User: The target is bacteriohemerythrin from Archaeoglobus.

Target sequence: MKWDDSFSIGIAEIDAQHKKLVEMLANLLEEMKRGQGKTVIAKTIDEMLSYAKEHFATEDKYMKLYSYPYTVSHRKEHDKFTEIARSFYSNYLNGNLTAIDLMNFLKNWLVEHILGSDKKLGKYVCEVTSCRR

Starting minibinder: SEELKEEIKLLKEDIIQFKEYLIKLIKELANNGYDKFGVENIIEITEAIIEAEAYLIKLEKKLAKARNQ

In silico complex, binder last:
Amino acid sequence: MKWDDSFSIGIAEIDAQHKKLVEMLANLLEEMKRGQGKTVIAKTIDEMLSYAKEHFATEDKYMKLYSYPYTVSHRKEHDKFTEIARSFYSNYLNGNLTAIDLMNFLKNWLVEHILGSDKKLGKYVCEVTSCRR
Amino acid sequence: SEELKEEIKLLKEDIIQFKEYLIKLIKELANNGYDKFGVENIIEITEAIIEAEAYLIKLEKKLAKARNQ
């Protein structure tokens, strides 16, 4: 997975965090292409999930700062991801899910969330801050 | 060495999983129609398989040389 300029939502702090998450996904694929063991893979995934939690807190900060009207539905997406991702991570650790299936879940969710709900947030913040400069 | 044998084993397992996943992606594209990110994902996994198989060949040659000493 590579960063695509279409992923930018126009909020520099959030874009940087999205770029970091994309880089972590790319590193996960490289670890698998090199036959890295489960301990290495699990550590990378755990770091990604921890960073996602910090990233969600950053998005929540912006939603609060600008009184985003759709805060509740946006938070529900974060909560659903957190619940599913931890279940998938547990299944991976227990041998009930492959690393590639877990990576695919993380990749697909990230892209869909960025291009959907995060784009809506970025557009709203741009409108209320007159970002056309 | 034992580290090299384990690396080869894990890489072979990953290549199998990559190939199974590639088939899944192709079936999804066939069922759901064109999707830019779906096509990019197929390309990425195909390239990963090629790179991993090339690396596997290197590791197997390295193991063969170690056994002949």
């Amino acid at each position: 997975m590579k960063w695509d300029d279409s992923f930018s939502i126009g909020i520099a702090e959030i874009d940087a965090q999205h770029k970091k998450l994309v880089e972590m996904l790319a590193n996960l694929l490289e670890e698998m292409k090199r036959g890295q063991g489960k301990t290495v893979i699990a550590k990378t995934i755990d770091e990604m999930l921890s960073y996602a939690k910090e990233h969600f807190a950053t998005e929540d900060k912006y939603m609060k700062l600008y009184s985003y009207p759709y805060t509740v539905s946006h938070r529900k997406e974060h909560d659903k991801f957190t619940e599913i991702a931890r279940s998938f991570y547990s299944n991976y650790l227990n041998g009930n899910l492959t690393a590639i299936d877990l990576m695919n879940f993380l990749k697909n969710w990230l892209v869909e969330h960025i291009l959907g709900s995060d784009k809506k947030l970025g557009k709203y913040v741009c409108e209320v801050t007159s970002c056309r400069r | 060495s034992e580290e090299l044998k384990e690396e080869i084993k894990l890489l072979k397992e990953d290549i199998i999983q990559f190939k199974e996943y590639l088939i899944k992606l192709i079936k999804e594209l066939a069922n759901n129609g064109y999707d830019k990110f779906g096509v990019e994902n197929i390309i990425e996994i195909t390239e990963a398989i090629i790179e991993a198989e090339a690396y596997l060949i290197k590791l197997e040659k390295k193991l063969a040389k170690a056994r002949n000493q």

Advisor: Every structure and outcome here is computed, and none is measured.

User: In the first trial, does the binder hold the target any differently with D14->R?

Advisor: Not really; predicted binding is about the same. Binder D14, on helix 1, only grazes target M32 and G35. Arginine rests against target M32 and I100 and hydrogen-bonds to the M32 and Q36 backbones, to no evident benefit. The starting design remains the template, the best design so far.

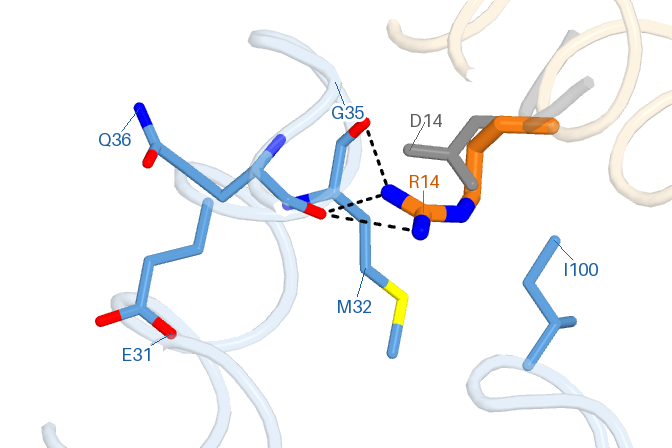
D14->R near target M32, Q36 and I100, with the old side chain gray, the new one orange and target residues blue. Only one of the repeated predictions is pictured each time, with dashes for its possible hydrogen bonds; the discussion ignores those that don't recur across predictions.

User: Would L10->N with F37->I give a firmer hold?

Advisor: Yes, the modelled hold is firmer, and both replacements enter the template. Binder N10 settles against target G35, which leucine only skims. On helix 2, I37 gives up phenylalanine's packing with target F7 and L115 and sits loosely near V111. Binder I45 also reaches target I100, but neither replacement can be credited alone.

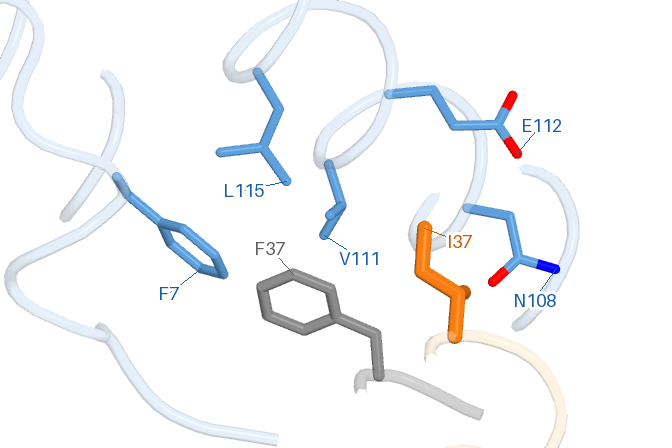
F37->I among target F7, N108, V111, E112 and L115.

User: With E44->Q and E51->D, is the complex more or less stable?

Advisor: Far less stable, by prediction. Binder Q44 trades a salt bridge to target K107 for a hydrogen bond and loses the bond to the target's M1 backbone. The shorter D51 keeps its salt bridge to target K33. Either replacement could be responsible, and neither is kept.

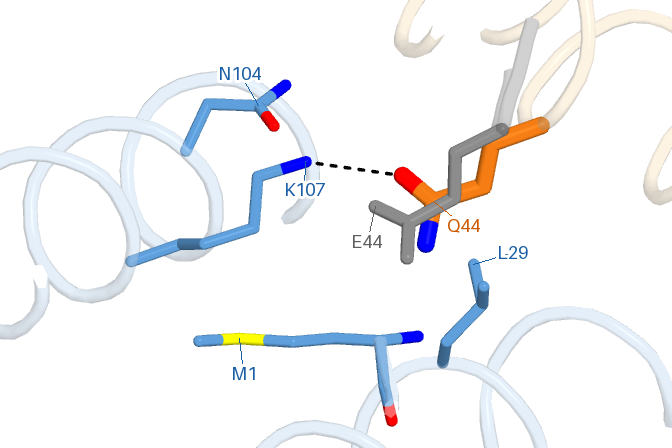
E44->Q beside target M1, L29 and K107.

User: What do E44->V and Y55->E do to binding?

Advisor: They greatly weaken predicted binding. Binder V44 scarcely reaches target M1 and L29 and has no bridge to K107, while E55 loses the ring that lies against target R34. Thinning both patches probably explains the loss, so the template stands.

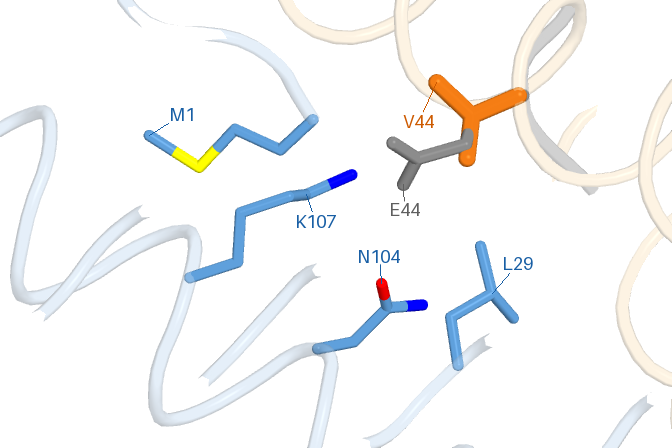
E44->V beside target M1, L29 and K107.

User: Would Y21->F with I37->V raise or lower binding?

Advisor: Neither; binding is expected to stay level, and the template is unchanged. Binder F21 meets target I100, D101 and N104 as tyrosine does, while V37 has no lasting target contact. The hydroxyl at 21 and isoleucine's light touch at 37 both seem dispensable here.

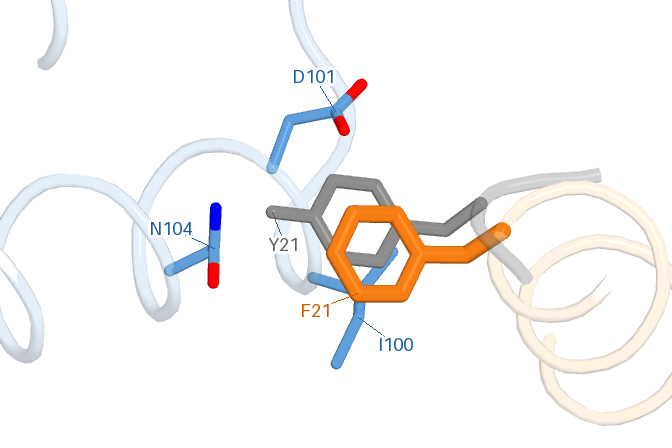
Y21->F with target I100, D101 and N104.

User: Does F18->Y with Y55->W enhance affinity over the template?

Advisor: No, computed affinity is greatly diminished, and both are dropped. Binder Y18 gains a hydrogen bond to the target's M32 backbone but loses contact with K33. W55 still lies against target R34, while binder K24 loses its salt bridge to target D101. Either larger side chain may fit poorly.

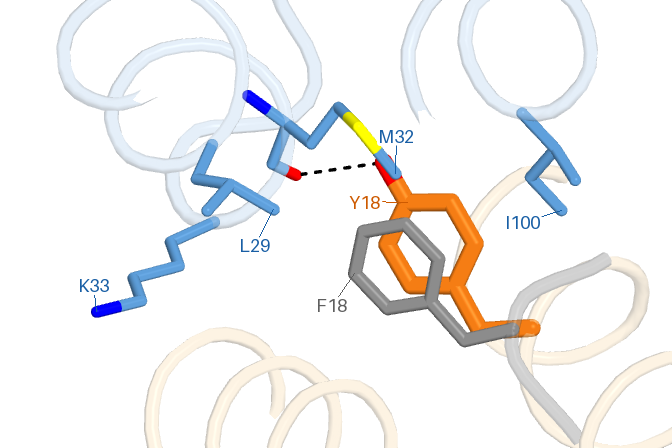
F18->Y among target L29, M32, K33 and I100.

User: If we swap in F18->M and A48->F, does the hold change?

Advisor: Not appreciably in the predictions, so the template stays. Binder M18 keeps target M32 but lets go of K33 and I100. F48 extends alanine's contact with target K33 to L29 and E30. The gain may offset the loss.

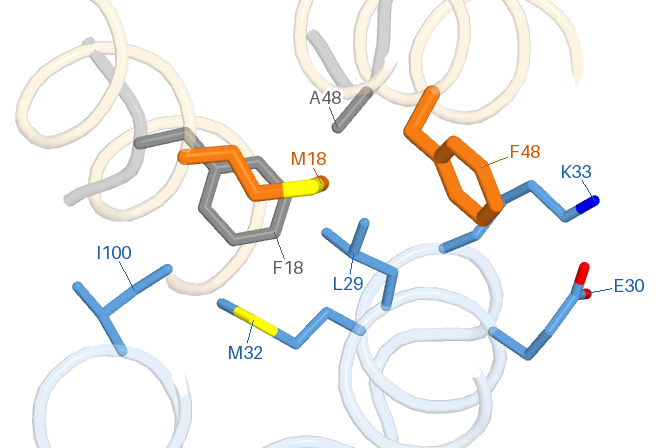
F18->M and A48->F with target L29, E30, M32, K33 and I100.

User: Would a binder carrying E7->H and Y55->F hold more firmly?

Advisor: Yes, it is predicted to, and it becomes the template. Binder E7 hardly engages the target, whereas H7 hydrogen-bonds to target Q36 and the R34 backbone and rests against G35. F55 meets target R34 just as tyrosine does. The new contacts are histidine's, though this trial does not separate the replacements.

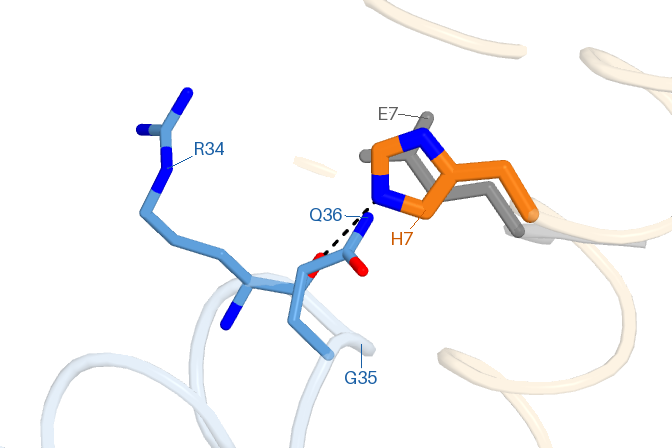
E7->H beside target R34, G35 and Q36.

User: If D14->R and A48->E go in, is the complex more or less stable?

Advisor: Much less stable, as modelled, and neither is kept. No reliable bound arrangement emerges, so new contacts cannot be read. D14->R alone is neutral on the starting design, which casts suspicion on glutamate replacing the small binder A48 against target K33, without proving it.

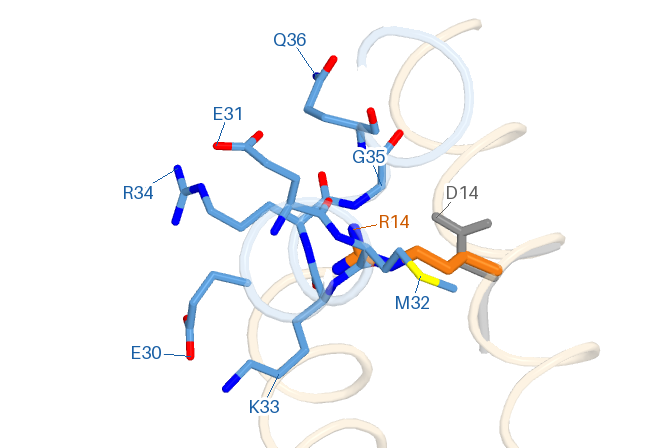
D14->R, with the variant laid onto the template's pose, near target M32, G35 and Q36.

User: What does E51->K do to binding?

Advisor: It sharply weakens predicted binding. Binder E51 forms a salt bridge with target K33, despite lying near the acidic target E30. Lysine puts a positive charge beside K33, probably turning attraction into repulsion. The template keeps E51.

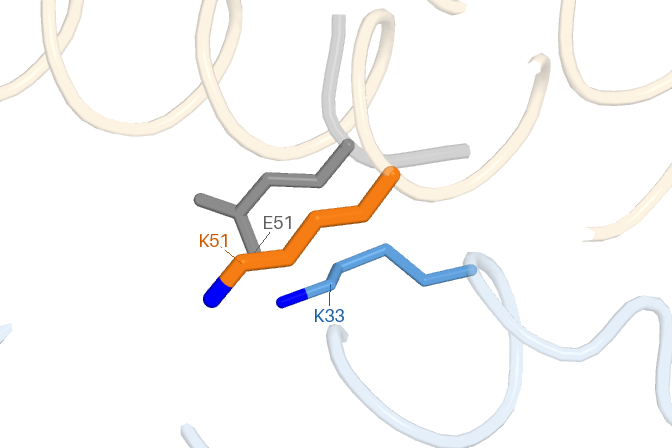
E51->K beside target K33.

User: Would E51->Y be expected to raise or lower binding?

Advisor: Lower it, most likely, though the predicted loss is smaller than with lysine. Binder Y51 lies against target K33 and R34, but that packing apparently cannot make up for the salt bridge. E51 stays.

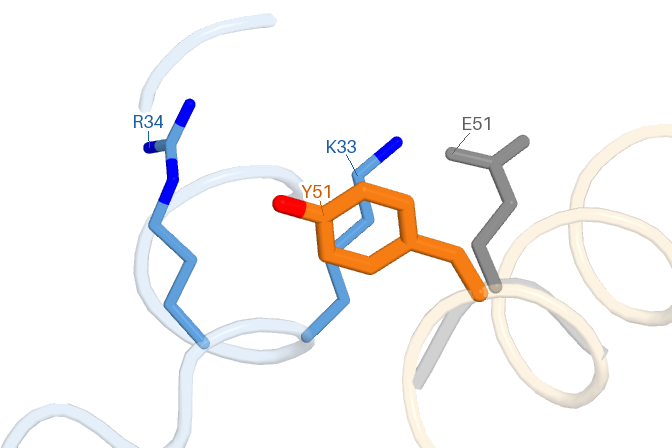
E51->Y beside target K33 and R34.

User: Does the A52->D variant show enhanced affinity?

Advisor: No, predicted affinity falls steeply, and A52 is retained. This binder alanine sits against target K33, and the aspartate variant cannot be placed on the target with confidence. The spot may be too tight for a carboxylate, even with a lysine nearby.

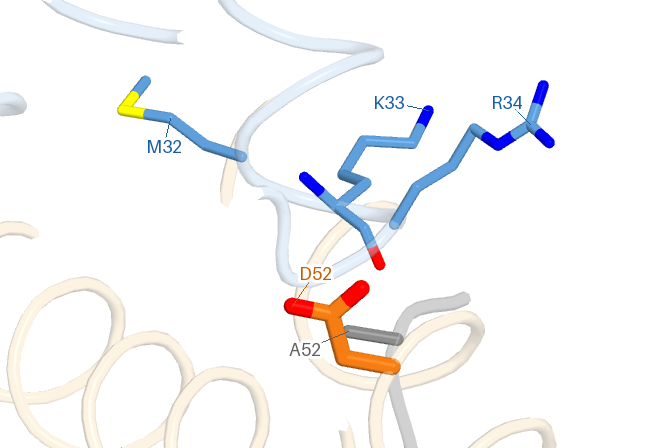
A52->D near target M32, K33 and R34.

User: If we swap in F55->Y, does the binder hold on differently?

Advisor: Not really; the computed hold is much the same, and F55 stays. Both rings lie against target R34, so the hydroxyl seems unimportant. This reversal also points to binder H7 as the source of the gain from E7->H with Y55->F.

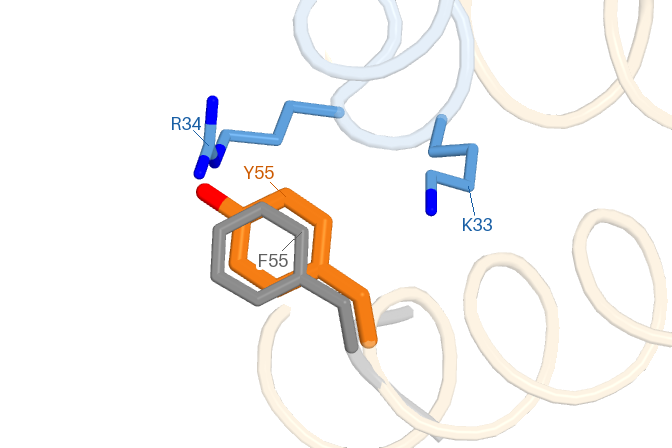
F55->Y beside target K33 and R34.

User: Would E44->H with F55->D make the grip firmer?

Advisor: No, the predicted grip is far weaker, and the template stands. The replacements remove the binder glutamate that pairs with target K107 and the ring that covers target R34. The variant has no dependable pose, so contacts cannot show which matters more.

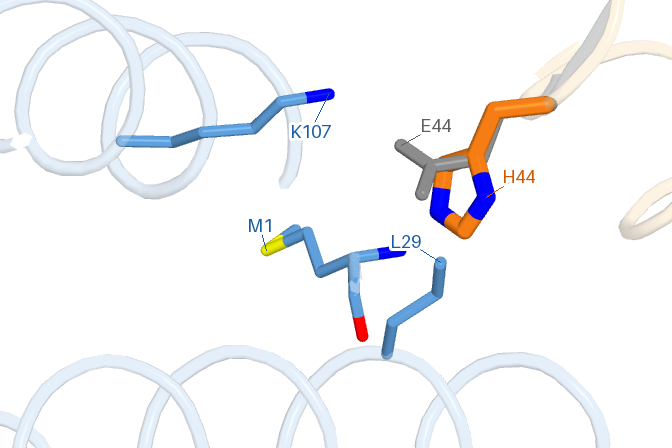
E44->H, with the variant laid onto the template's pose, near target M1, L29 and K107.

User: With E44->Y, is the complex more or less stable?

Advisor: More stable, by prediction, and Y44 joins the template. It keeps packing against target M1 but gives up the hydrogen bond there, the L29 contact and the K107 salt bridge. Meanwhile, binder D14 gains packing with target M32 and G35 and a hydrogen bond to the Q36 backbone. The binder may seat better overall, as the local contacts do not explain the gain. Losing the K107 bridge is therefore not enough to explain the earlier results at position 44.

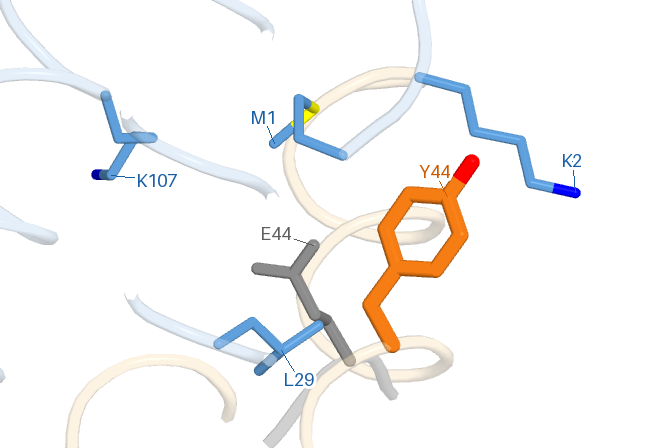
E44->Y among target M1, K2, L29 and K107.

User: What do L11->A and E51->D do to binding?

Advisor: They weaken modelled binding greatly, and neither is kept. Binder A11 nearly loses leucine's contact with target G35, and binder D14 loses its G35 packing and its bond to target Q36. D51 still bridges to target K33. Both trials containing E51->D fare badly, hinting that length matters, but neither isolates it.

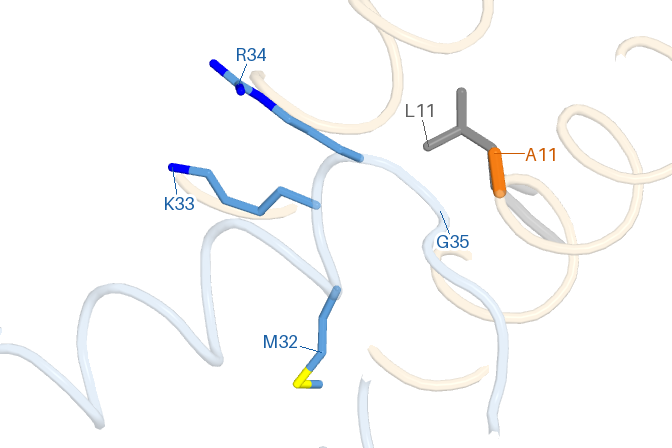
L11->A near target K33, R34 and G35.

User: Which design is best overall, and what does this target want?

Advisor: The best carries E7->H, L10->N, F37->I, E44->Y and Y55->F, and is predicted to bind far better than the start.

Final sequence: SEELKEHIKNLKEDIIQFKEYLIKLIKELANNGYDKIGVENIIYITEAIIEAEAFLIKLEKKLAKARNQ

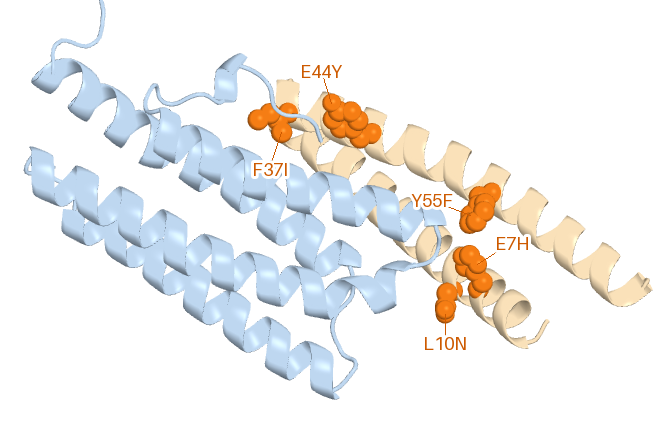
The whole final complex, target pale blue and binder pale orange, with side chains that differ from the start as orange spheres.

The predictions favor a binder that closely surrounds the target stretch from M32 to G37. On helix 1, that means H7 and D14 hydrogen-bonding to the target backbone, with hydrophobic L11 and F18 packed alongside. A ring at binder position 21 covers target I100 and N104.

On helix 2, they favor glutamate at 51 for target K33, a small alanine at 52, phenylalanine or tyrosine at 55 against target R34, and tyrosine at 44 against target M1. Binder N10 and I37 are favored as a pair.

They disfavor lysine or tyrosine at binder position 51 and aspartate at 52. Acids at 48 or 55 and aspartate at 51 also look risky, though that evidence comes only from paired replacements.